# A nanobody on the NfeD-like C-terminal domain, one design at a time

The surface in this story is mostly the face of a few neighboring strands, with flexible loops at its edges. It mixes greasy patches with positive charge, and a tryptophan stands out on one of the loops. It belongs to the target, an NfeD-like C-terminal, partner-binding domain (the sequence may be only one domain of the protein). The binder is a nanobody, which reaches the target mainly through its three variable loops, CDR1, CDR2 and CDR3.

Every structure described here is a model, and every verdict on binding was computed from such models, not measured at the bench.

Target sequence: MHSDLSPSGRTGVLLVGTRGQRGPGEVLIRIRGGLETFLAWSDTELPKGTTVLVVDTRGRRTVDVVAWDASEPTS

Starting nanobody: EVQLQESGGGLVQAGGSLRLSCAASGRTSRNLIMGWFRQAPGKEREFVAEINWAIGSAYYADSVKGRFTISRDNAKNTVYLQMNSLKPEDTAVYYCAAMRIGSFEFAYWGQGTQVTVSS

Folding the sequences together gives this model.
């Protein structure tokens, strides 16, 4: 087991949409060889099913996320 | 469809180093997690390391942390596994794999490259 178990830098999919500052959603993240659910906050509302990137943690299995841009750059 | 081809395996003495390469081709994108797995005879395939293609974040199995480094060269569509301080226990077929971000399973696999570490 490595000492850094932070979800920061991992991607996941929202199981419950976020509501911006009004409330968190829930994100499913592949971590430590398994799937784990975290509470997820984002600046804007993101619907259920959105792929997200974890950009920070708030502790107690709570993370900050942004929408993951799946668009493929040409370079 | 993503195609993966490993190279760089071989025979090396304990304490030595090898660098494995995995060339990716076909419908590639920045929307991939690239990984390395290994399987020794009589054992289940085990996770070794993975890297997010776009942002470079990397994660390792405890058994290789500090000795192995995964890296990427986006210009060459290639992922590397630098293996240092090799032990006989590292002997295995090493597989490159890819998973699309948004899924939770590695769906694309190479054929594997043999690494043999002699004592």
């Amino acid at each position: 087991m490595h000492s850094d178990l932070s979800p920061s830098g991992r991607t996941g999919v929202l199981l419950v949409g976020t509501r911006g500052q009004r409330g968190p959603g829930e994100v499913l993240i592949r971590i430590r060889g398994g799937l784990e659910t975290f509470l997820a906050w984002s600046d804007t509302e993101l619907p259920k099913g959105t792929t997200v990137l974890v950009v920070d943690t708030r502790g107690r299995r709570t993370v900050d996320v942004v929408a993951w841009d799946a668009s493929e750059p040409t370079s | 469809e993503v195609q993966l081809q490993e190279s760089g395996g071989g025979l090396v003495q304990a304490g030595g180093s090898l660098r494995l390469s995995c060339a990716a081709s076909g419908r590639t994108s920045r929307n991939l997690i690239m990984g390395w797995f290994r399987q020794a005879p009589g054992k289940e395939r085990e996770f070794v390391a993975e890297i997010n293609w776009a942002i470079g974040s990397a994660y390792y199995a405890d058994s290789v942390k500090g000795r192995f480094t995964i890296s990427r060269d986006n210009a060459k569509n290639t992922v590397y596994l630098q293996m240092n301080s090799l032990k006989p226990e590292d002997t295995a077929v090493y597989y490159c794999a890819a998973m699309r971000i948004g899924s939770f399973e590695f769906a694309y696999w190479g054929q594997g490259t043999q690494v043999t570490v002699s004592s």

Residues are numbered straight along each chain, not by an antibody scheme. On the target, G9 to V13, L28, R30, L35, T51 and L53 lie in strands, while M1 to S8, W68, A70 and E72 lie in loops. In the starting model, the binder's CDR1 reached W68 and A70 through N31. In CDR2, E50 formed a salt bridge with the target's R30, A54 and I55 lay against W68, and S57 and Y59 held the stretch from S8 to R10. In CDR3, M99 and F106 rested on R30, I101 sat between T11 and W68, and F104 filled a greasy patch made by V13, L28 and L35.

Each design below was built on the template, meaning the best design up to that point, and was compared with it.

1. The first design carried I33->L in CDR1 with G102->W and F106->Y in CDR3. The predicted effect on binding, judged against the template, was a large reduction, and the starting nanobody remained the template. There, I33 lightly touched the target's R30, F106 rested on that same residue, and G102 sat close to V13 and T51. With all three mutations, the model no longer settled on a reliable placement, so there are no new contacts to read. Tryptophan is the largest side chain and glycine has none, so crowding at 102 may have contributed, but the three changes can't be separated.

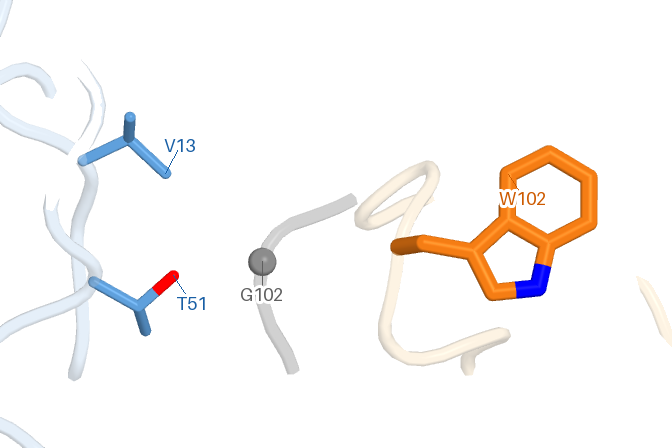
Close-up of G102->W laid onto the earlier design's pose, with the old side chain in gray, the new one in orange and the target's V13 and T51 in blue. Throughout, dashed lines are the polar contacts of just the one model drawn; some don't hold up in repeat predictions, and the text doesn't count them.

2. Next came S57->I and Y59->R in CDR2, together with G102->D in CDR3. The interface was predicted to be far less stable than the template's, and none of the three was kept. In the template, the side chains of S57 and Y59 hydrogen-bonded to the backbone of G9 and S8, and Y59 also lay against R10. The new combination gave no dependable arrangement on the target. Swapping an aromatic ring for a charged chain at 59, right beside the target's own positive R10, may be part of the reason.

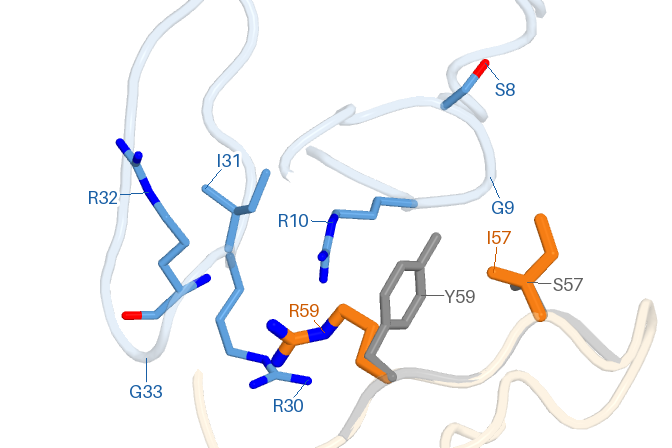
Close-up of Y59->R and S57->I laid onto the earlier design's pose, with target residues S8, G9, R10, R30, I31, R32 and G33.

3. The third design changed one CDR3 residue, I101->L. It was predicted to be a large loss for binding, so the template stayed as it was. I101 had been resting against the target's T11 and W68. With leucine there, the modelled complex became too uncertain to say which contacts survived. Leucine and isoleucine are equally greasy and equal in size, so neither property explains the result.

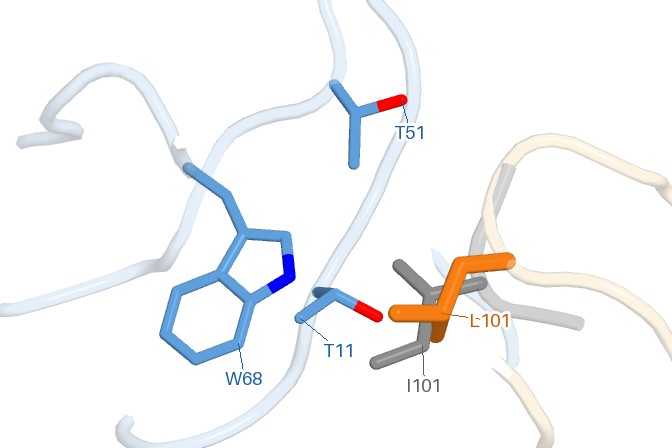
Close-up of I101->L with target residues T11, T51 and W68.

4. This design made a single mutation in CDR2, Y59->F. Against the template, it was predicted to be the stronger binder, and F59 was carried forward. Tyrosine had hydrogen-bonded to the backbone of S8 while lying on R10. Phenylalanine has no hydroxyl group, so that bond disappeared, and its ring lay against G9 and R10 instead. N31 in CDR1 also lost its contact with A70. The gain despite these losses suggests that a nonpolar ring suits this spot better than one with a hydroxyl.

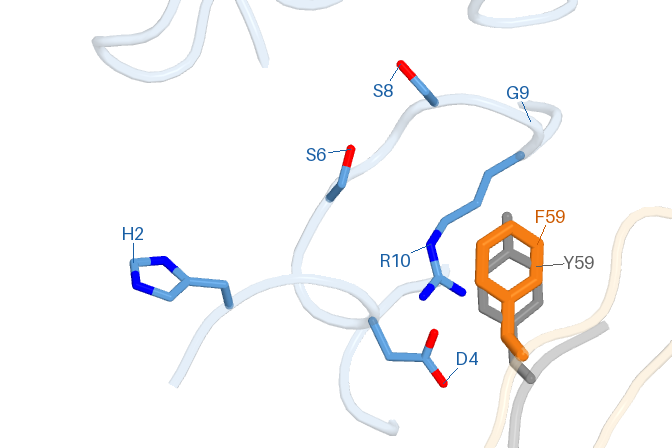
Close-up of Y59->F with target residues H2, D4, S6, S8, G9 and R10.

5. I101->L was then made again, this time on the template containing F59. Binding was predicted to come out weaker than for the template, so I101 was retained. This time the model gave a readable interface. Leucine touched the same two target residues as isoleucine, T11 and W68, and the side chain of S57 even gained a hydrogen bond to the backbone of G9. The contacts therefore don't explain the drop.

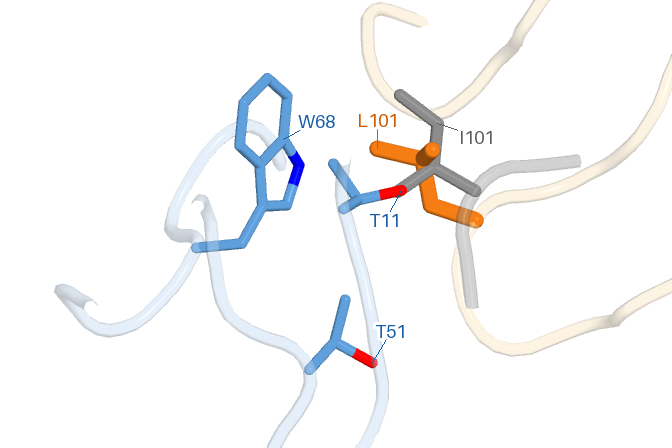
Close-up of I101->L, made on the template with F59, with target residues T11, T51 and W68.

6. Three mutations were combined here: S57->V in CDR2, with I101->V and F104->Y in CDR3. The variant was predicted to outperform the template, and all three were carried forward. V57 kept the contact with G9 and added H2, while V101 stayed against T11 and W68. Y104 still filled the patch of V13, L28 and L35, reached G12 and I29 as well, and its side chain hydrogen-bonded to the backbone of V13 and L28. N31 also touched A70 again. The polar group that tyrosine adds to the ring plausibly helped, but the design doesn't show how much each mutation contributed.

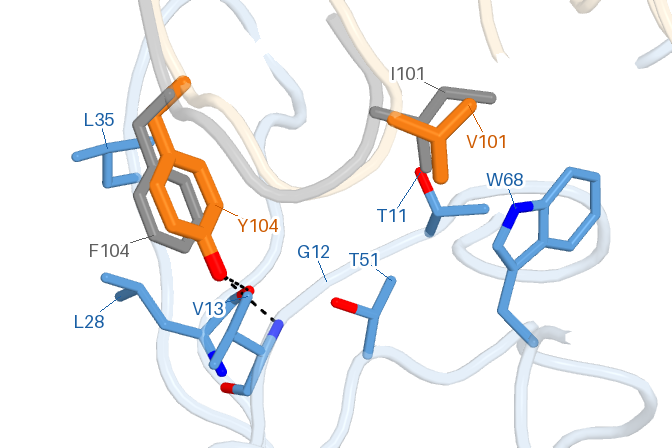
Close-up of F104->Y and I101->V with target residues T11, G12, V13, L28, L35, T51 and W68.

7. The next design combined N31->Y in CDR1, F59->L in CDR2 and G102->R in CDR3. The predicted effect on binding was a large reduction relative to the template, which was left unchanged. N31 had been hydrogen-bonded to W68 and touching A70, F59 had covered D4, G9 and R10, and G102 had sat lightly by V13 and T51. The model found no trustworthy position for the triple variant. Leucine is greasy but lacks phenylalanine's ring, which may have mattered at 59, though either of the other changes could also be responsible.

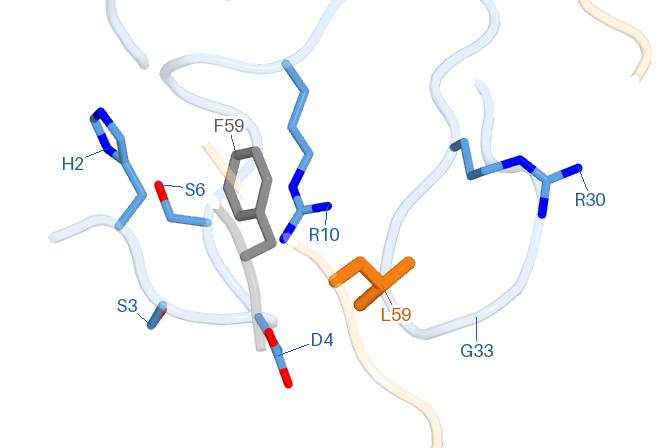
Close-up of F59->L with target residues H2, S3, D4, S6, R10, R30 and G33.

8. Here V57->I and A58->P in CDR2 were joined by V101->P in CDR3. The resulting interface was predicted to be far less stable than before, and the template kept its original residues. V57 had been resting on H2 and G9, and V101 on T11 and W68, while A58 had no lasting contact with the target. The modelled binding arrangement was lost. Proline stiffens the backbone, so placing one in each of two binding loops may have disturbed their shape, but the effect of each mutation remains unknown.

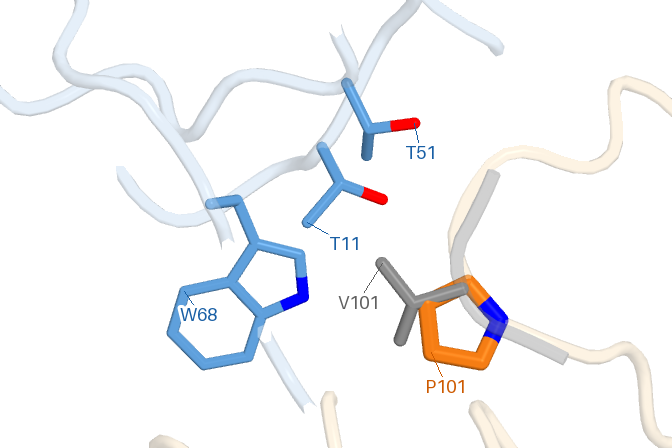
Close-up of V101->P with target residues T11, T51 and W68.

9. This design had one CDR1 mutation, L32->I. It was predicted to be a loss for binding, and L32 stayed in the template. Neither side chain had a lasting contact with the target. Elsewhere, N31 let go of A70 and Y104 let go of I29. Any effect of residue 32 is therefore probably indirect, and the contacts don't show how it arises.

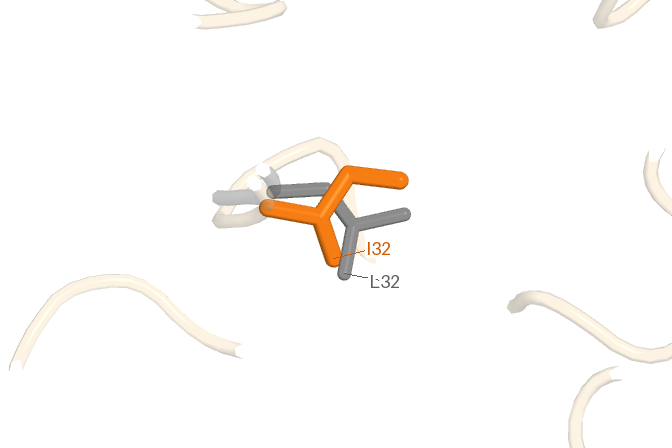
Close-up of L32->I, with no target residue close enough to be drawn.

10. F59->E in CDR2 and F106->Y in CDR3 were tested together. The pair was predicted to be much weaker than the template, so both phenylalanines remained. E59 formed a salt bridge with R10, touched I31 and R32, and its side chain hydrogen-bonded to the backbone of R32 and G33. Y106, however, made only slight contact with R30. Around them, I55 lost L53, the backbone of Y60 lost its hydrogen bond to D4, and Y104 exchanged its side-chain bond to the backbone of V13 for a bond from its own backbone to R30. The new charge pairing at 59 apparently didn't compensate for losing the ring and these other contacts, though Y106 may share the blame.

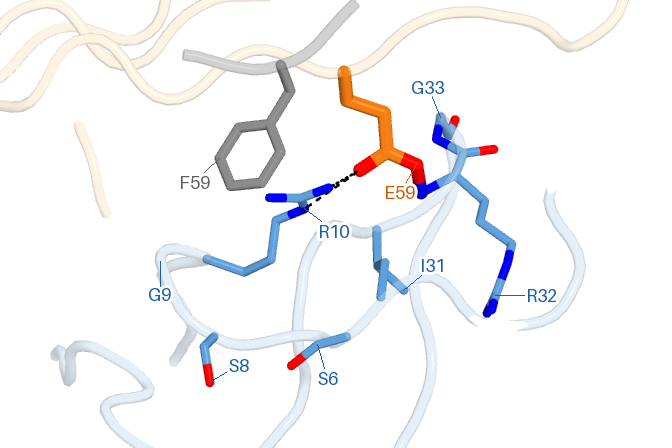
Close-up of F59->E with target residues S6, S8, G9, R10, I31, R32 and G33.

11. The next design changed the middle of CDR3 with Y104->R. Binding was predicted to come out far weaker than for the template, and Y104 was kept. Tyrosine had covered G12, V13, L28, I29 and L35, with side-chain hydrogen bonds to the backbone of V13 and L28. Arginine kept only L28 and L35. A positively charged chain is a poor match for a greasy patch, which probably accounts for much of the loss.

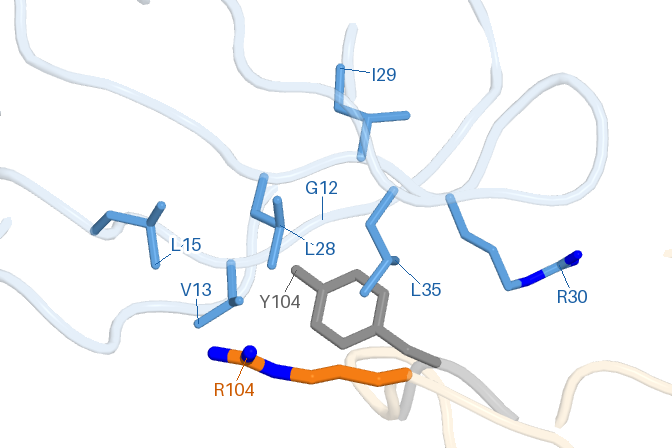
Close-up of Y104->R with target residues G12, V13, L15, L28, I29, R30 and L35.

12. In CDR2, A54->F was tried alone. The variant was predicted to underperform the template, which held on to A54. Both side chains lay against the same target residue, W68, so the list of contacts doesn't reveal the problem. Phenylalanine is much bulkier than alanine, and there may simply be too little room for it here.

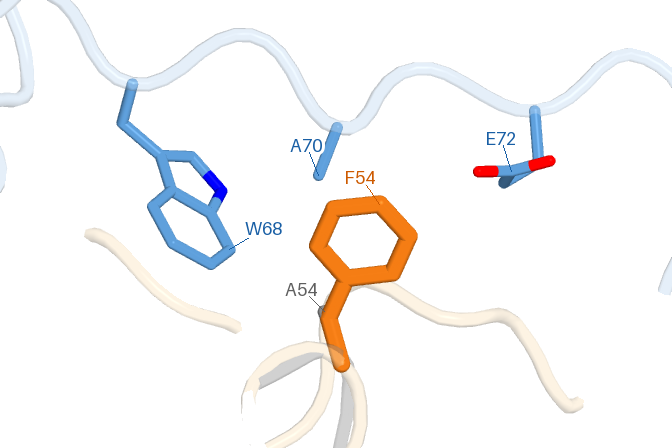
Close-up of A54->F with target residues W68, A70 and E72.

13. This design returned to CDR2 with F59->I. The predicted effect on binding, judged against the template, was a large reduction, so F59 remained. Isoleucine still touched D4 and R10 but lost G9, and Y104 lost I29 across the interface. Isoleucine is greasy like phenylalanine but has no aromatic ring, which suggests that greasiness alone isn't enough at this position.

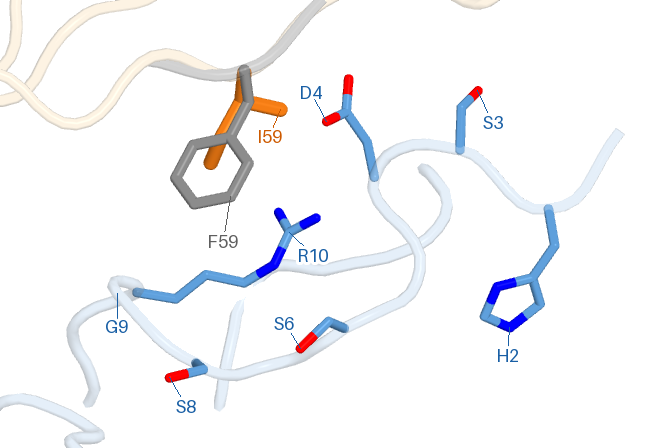
Close-up of F59->I with target residues H2, S3, D4, S6, S8, G9 and R10.

14. The single mutation here was V101->A in CDR3. The interface was predicted to be less stable than the template's, and V101 was kept. Alanine still reached T11 and W68, and the backbone of neighboring G102 gained a hydrogen bond to T11. Alanine is smaller than valine, so it probably covered less of the greasy surface between those two residues.

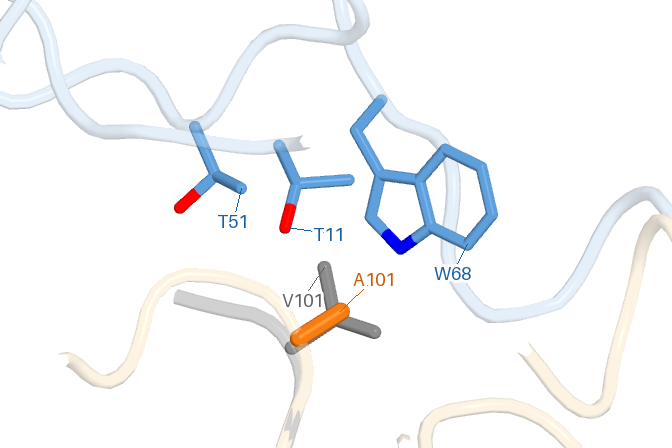
Close-up of V101->A with target residues T11, T51 and W68.

15. Two CDR3 mutations, R100->P and S103->R, were made together. The pair was predicted to be a gain for binding, and both were carried forward. None of the four side chains involved, old or new, had a lasting contact with the target, and Y104 actually lost I29. The contacts don't explain the improvement. An effect on the loop's own shape is possible, but neither mutation can be credited separately.

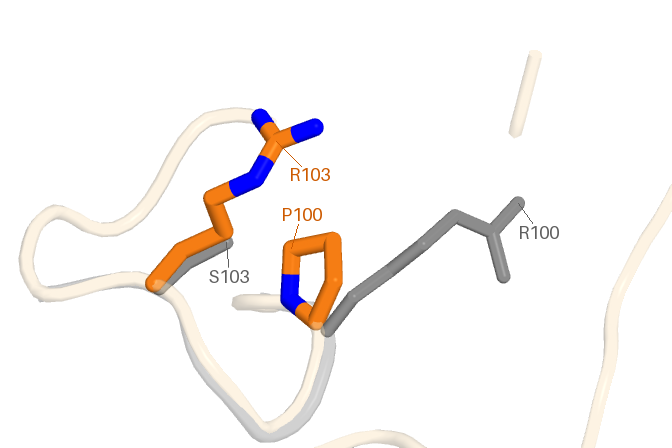
Close-up of R100->P and S103->R, with no target residue close enough to be drawn.

16. S29->R in CDR1 was combined with M99->Y and Y104->F in CDR3. The variant was predicted to be far weaker than the template, and all three changes were dropped. R29 lost the light touch S29 had made on E72, while Y99 stayed on R30. F104 still covered the greasy patch, but without a hydroxyl it lost the side-chain hydrogen bonds to the backbone of V13 and L28. The salt bridge between E50 and R30 also vanished, and V57 and F59 both let go of H2. Those lost polar links may explain part of the drop, but not which mutation caused it.

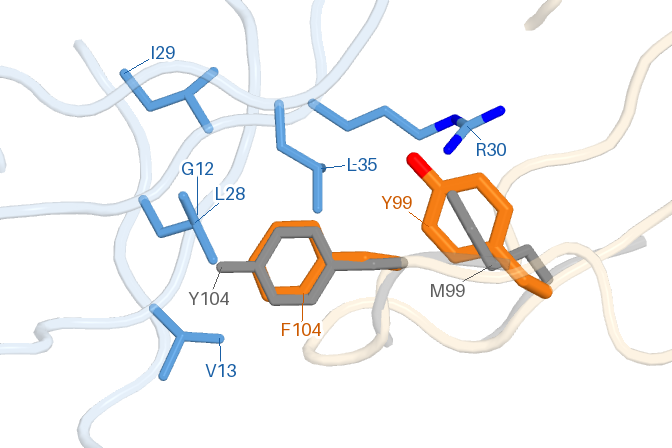
Close-up of Y104->F and M99->Y with target residues G12, V13, L28, I29, R30 and L35.

17. The last design changed only S29->N in CDR1. Its binding was predicted to be about equal to the template's, so S29 stayed. The slight contact with E72 became an equally slight one with P73, and V57 lost H2. With so little contact at 29 either way, a small effect is unsurprising.

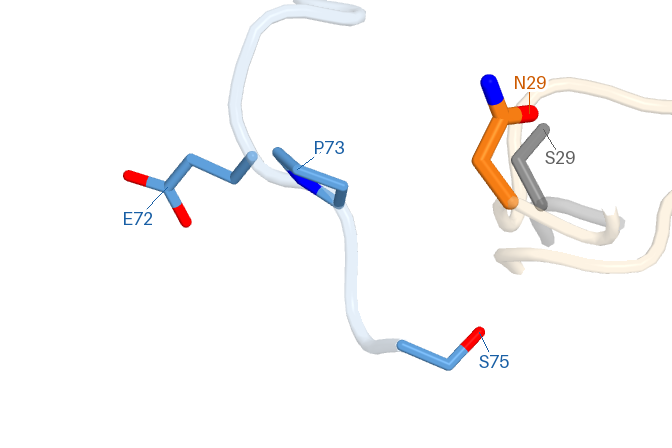
Close-up of S29->N with target residues E72, P73 and S75.

The overall best was therefore the design that added P100 and R103. Compared with the starting nanobody, it carries S57->V, Y59->F, R100->P, I101->V, S103->R and F104->Y, and its predicted binding is far stronger.

Final nanobody: EVQLQESGGGLVQAGGSLRLSCAASGRTSRNLIMGWFRQAPGKEREFVAEINWAIGVAFYADSVKGRFTISRDNAKNTVYLQMNSLKPEDTAVYYCAAMPVGRYEFAYWGQGTQVTVSS

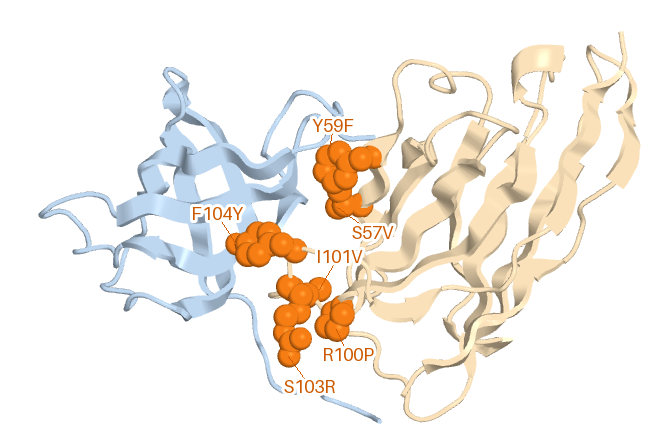
The whole final complex, with the target in pale blue, the binder in pale orange and the side chains that differ from the start as orange spheres.

What does this target want from a binder? The predictions favor a nonpolar aromatic ring at 59, beside the target's D4, G9 and R10. Phenylalanine beat tyrosine there and isoleucine was far worse, while leucine, arginine and glutamate appeared only in combinations that failed.

At 104, the patch of V13, L28 and L35 calls for an aromatic side chain, not a charged one. Tyrosine, which can also hydrogen-bond to the backbone there, is the favored choice, although its advantage over phenylalanine was never isolated.

Between T11 and W68, position 101 favors a compact, greasy residue. Valine came in with a winning combination, alanine alone was weaker, and leucine was weaker than isoleucine both times. Near W68, a small residue is preferred at 54, and N31 supplies a hydrogen bond worth keeping. At 57, valine is a reasonable choice, again supported only as part of a combination.

The target's R30 is met by the negative charge of E50 and by M99 and F106. E50 was never mutated, and changes at 99 and 106 were tried only alongside others, so the cautious course is to leave all three alone. The same goes for G102, since every design that put a side chain there did far worse, always with other mutations present.

Finally, residues that don't touch the target can still matter. L32->I was predicted to hurt and the pair P100 and R103 to help, without a clear explanation in the contacts.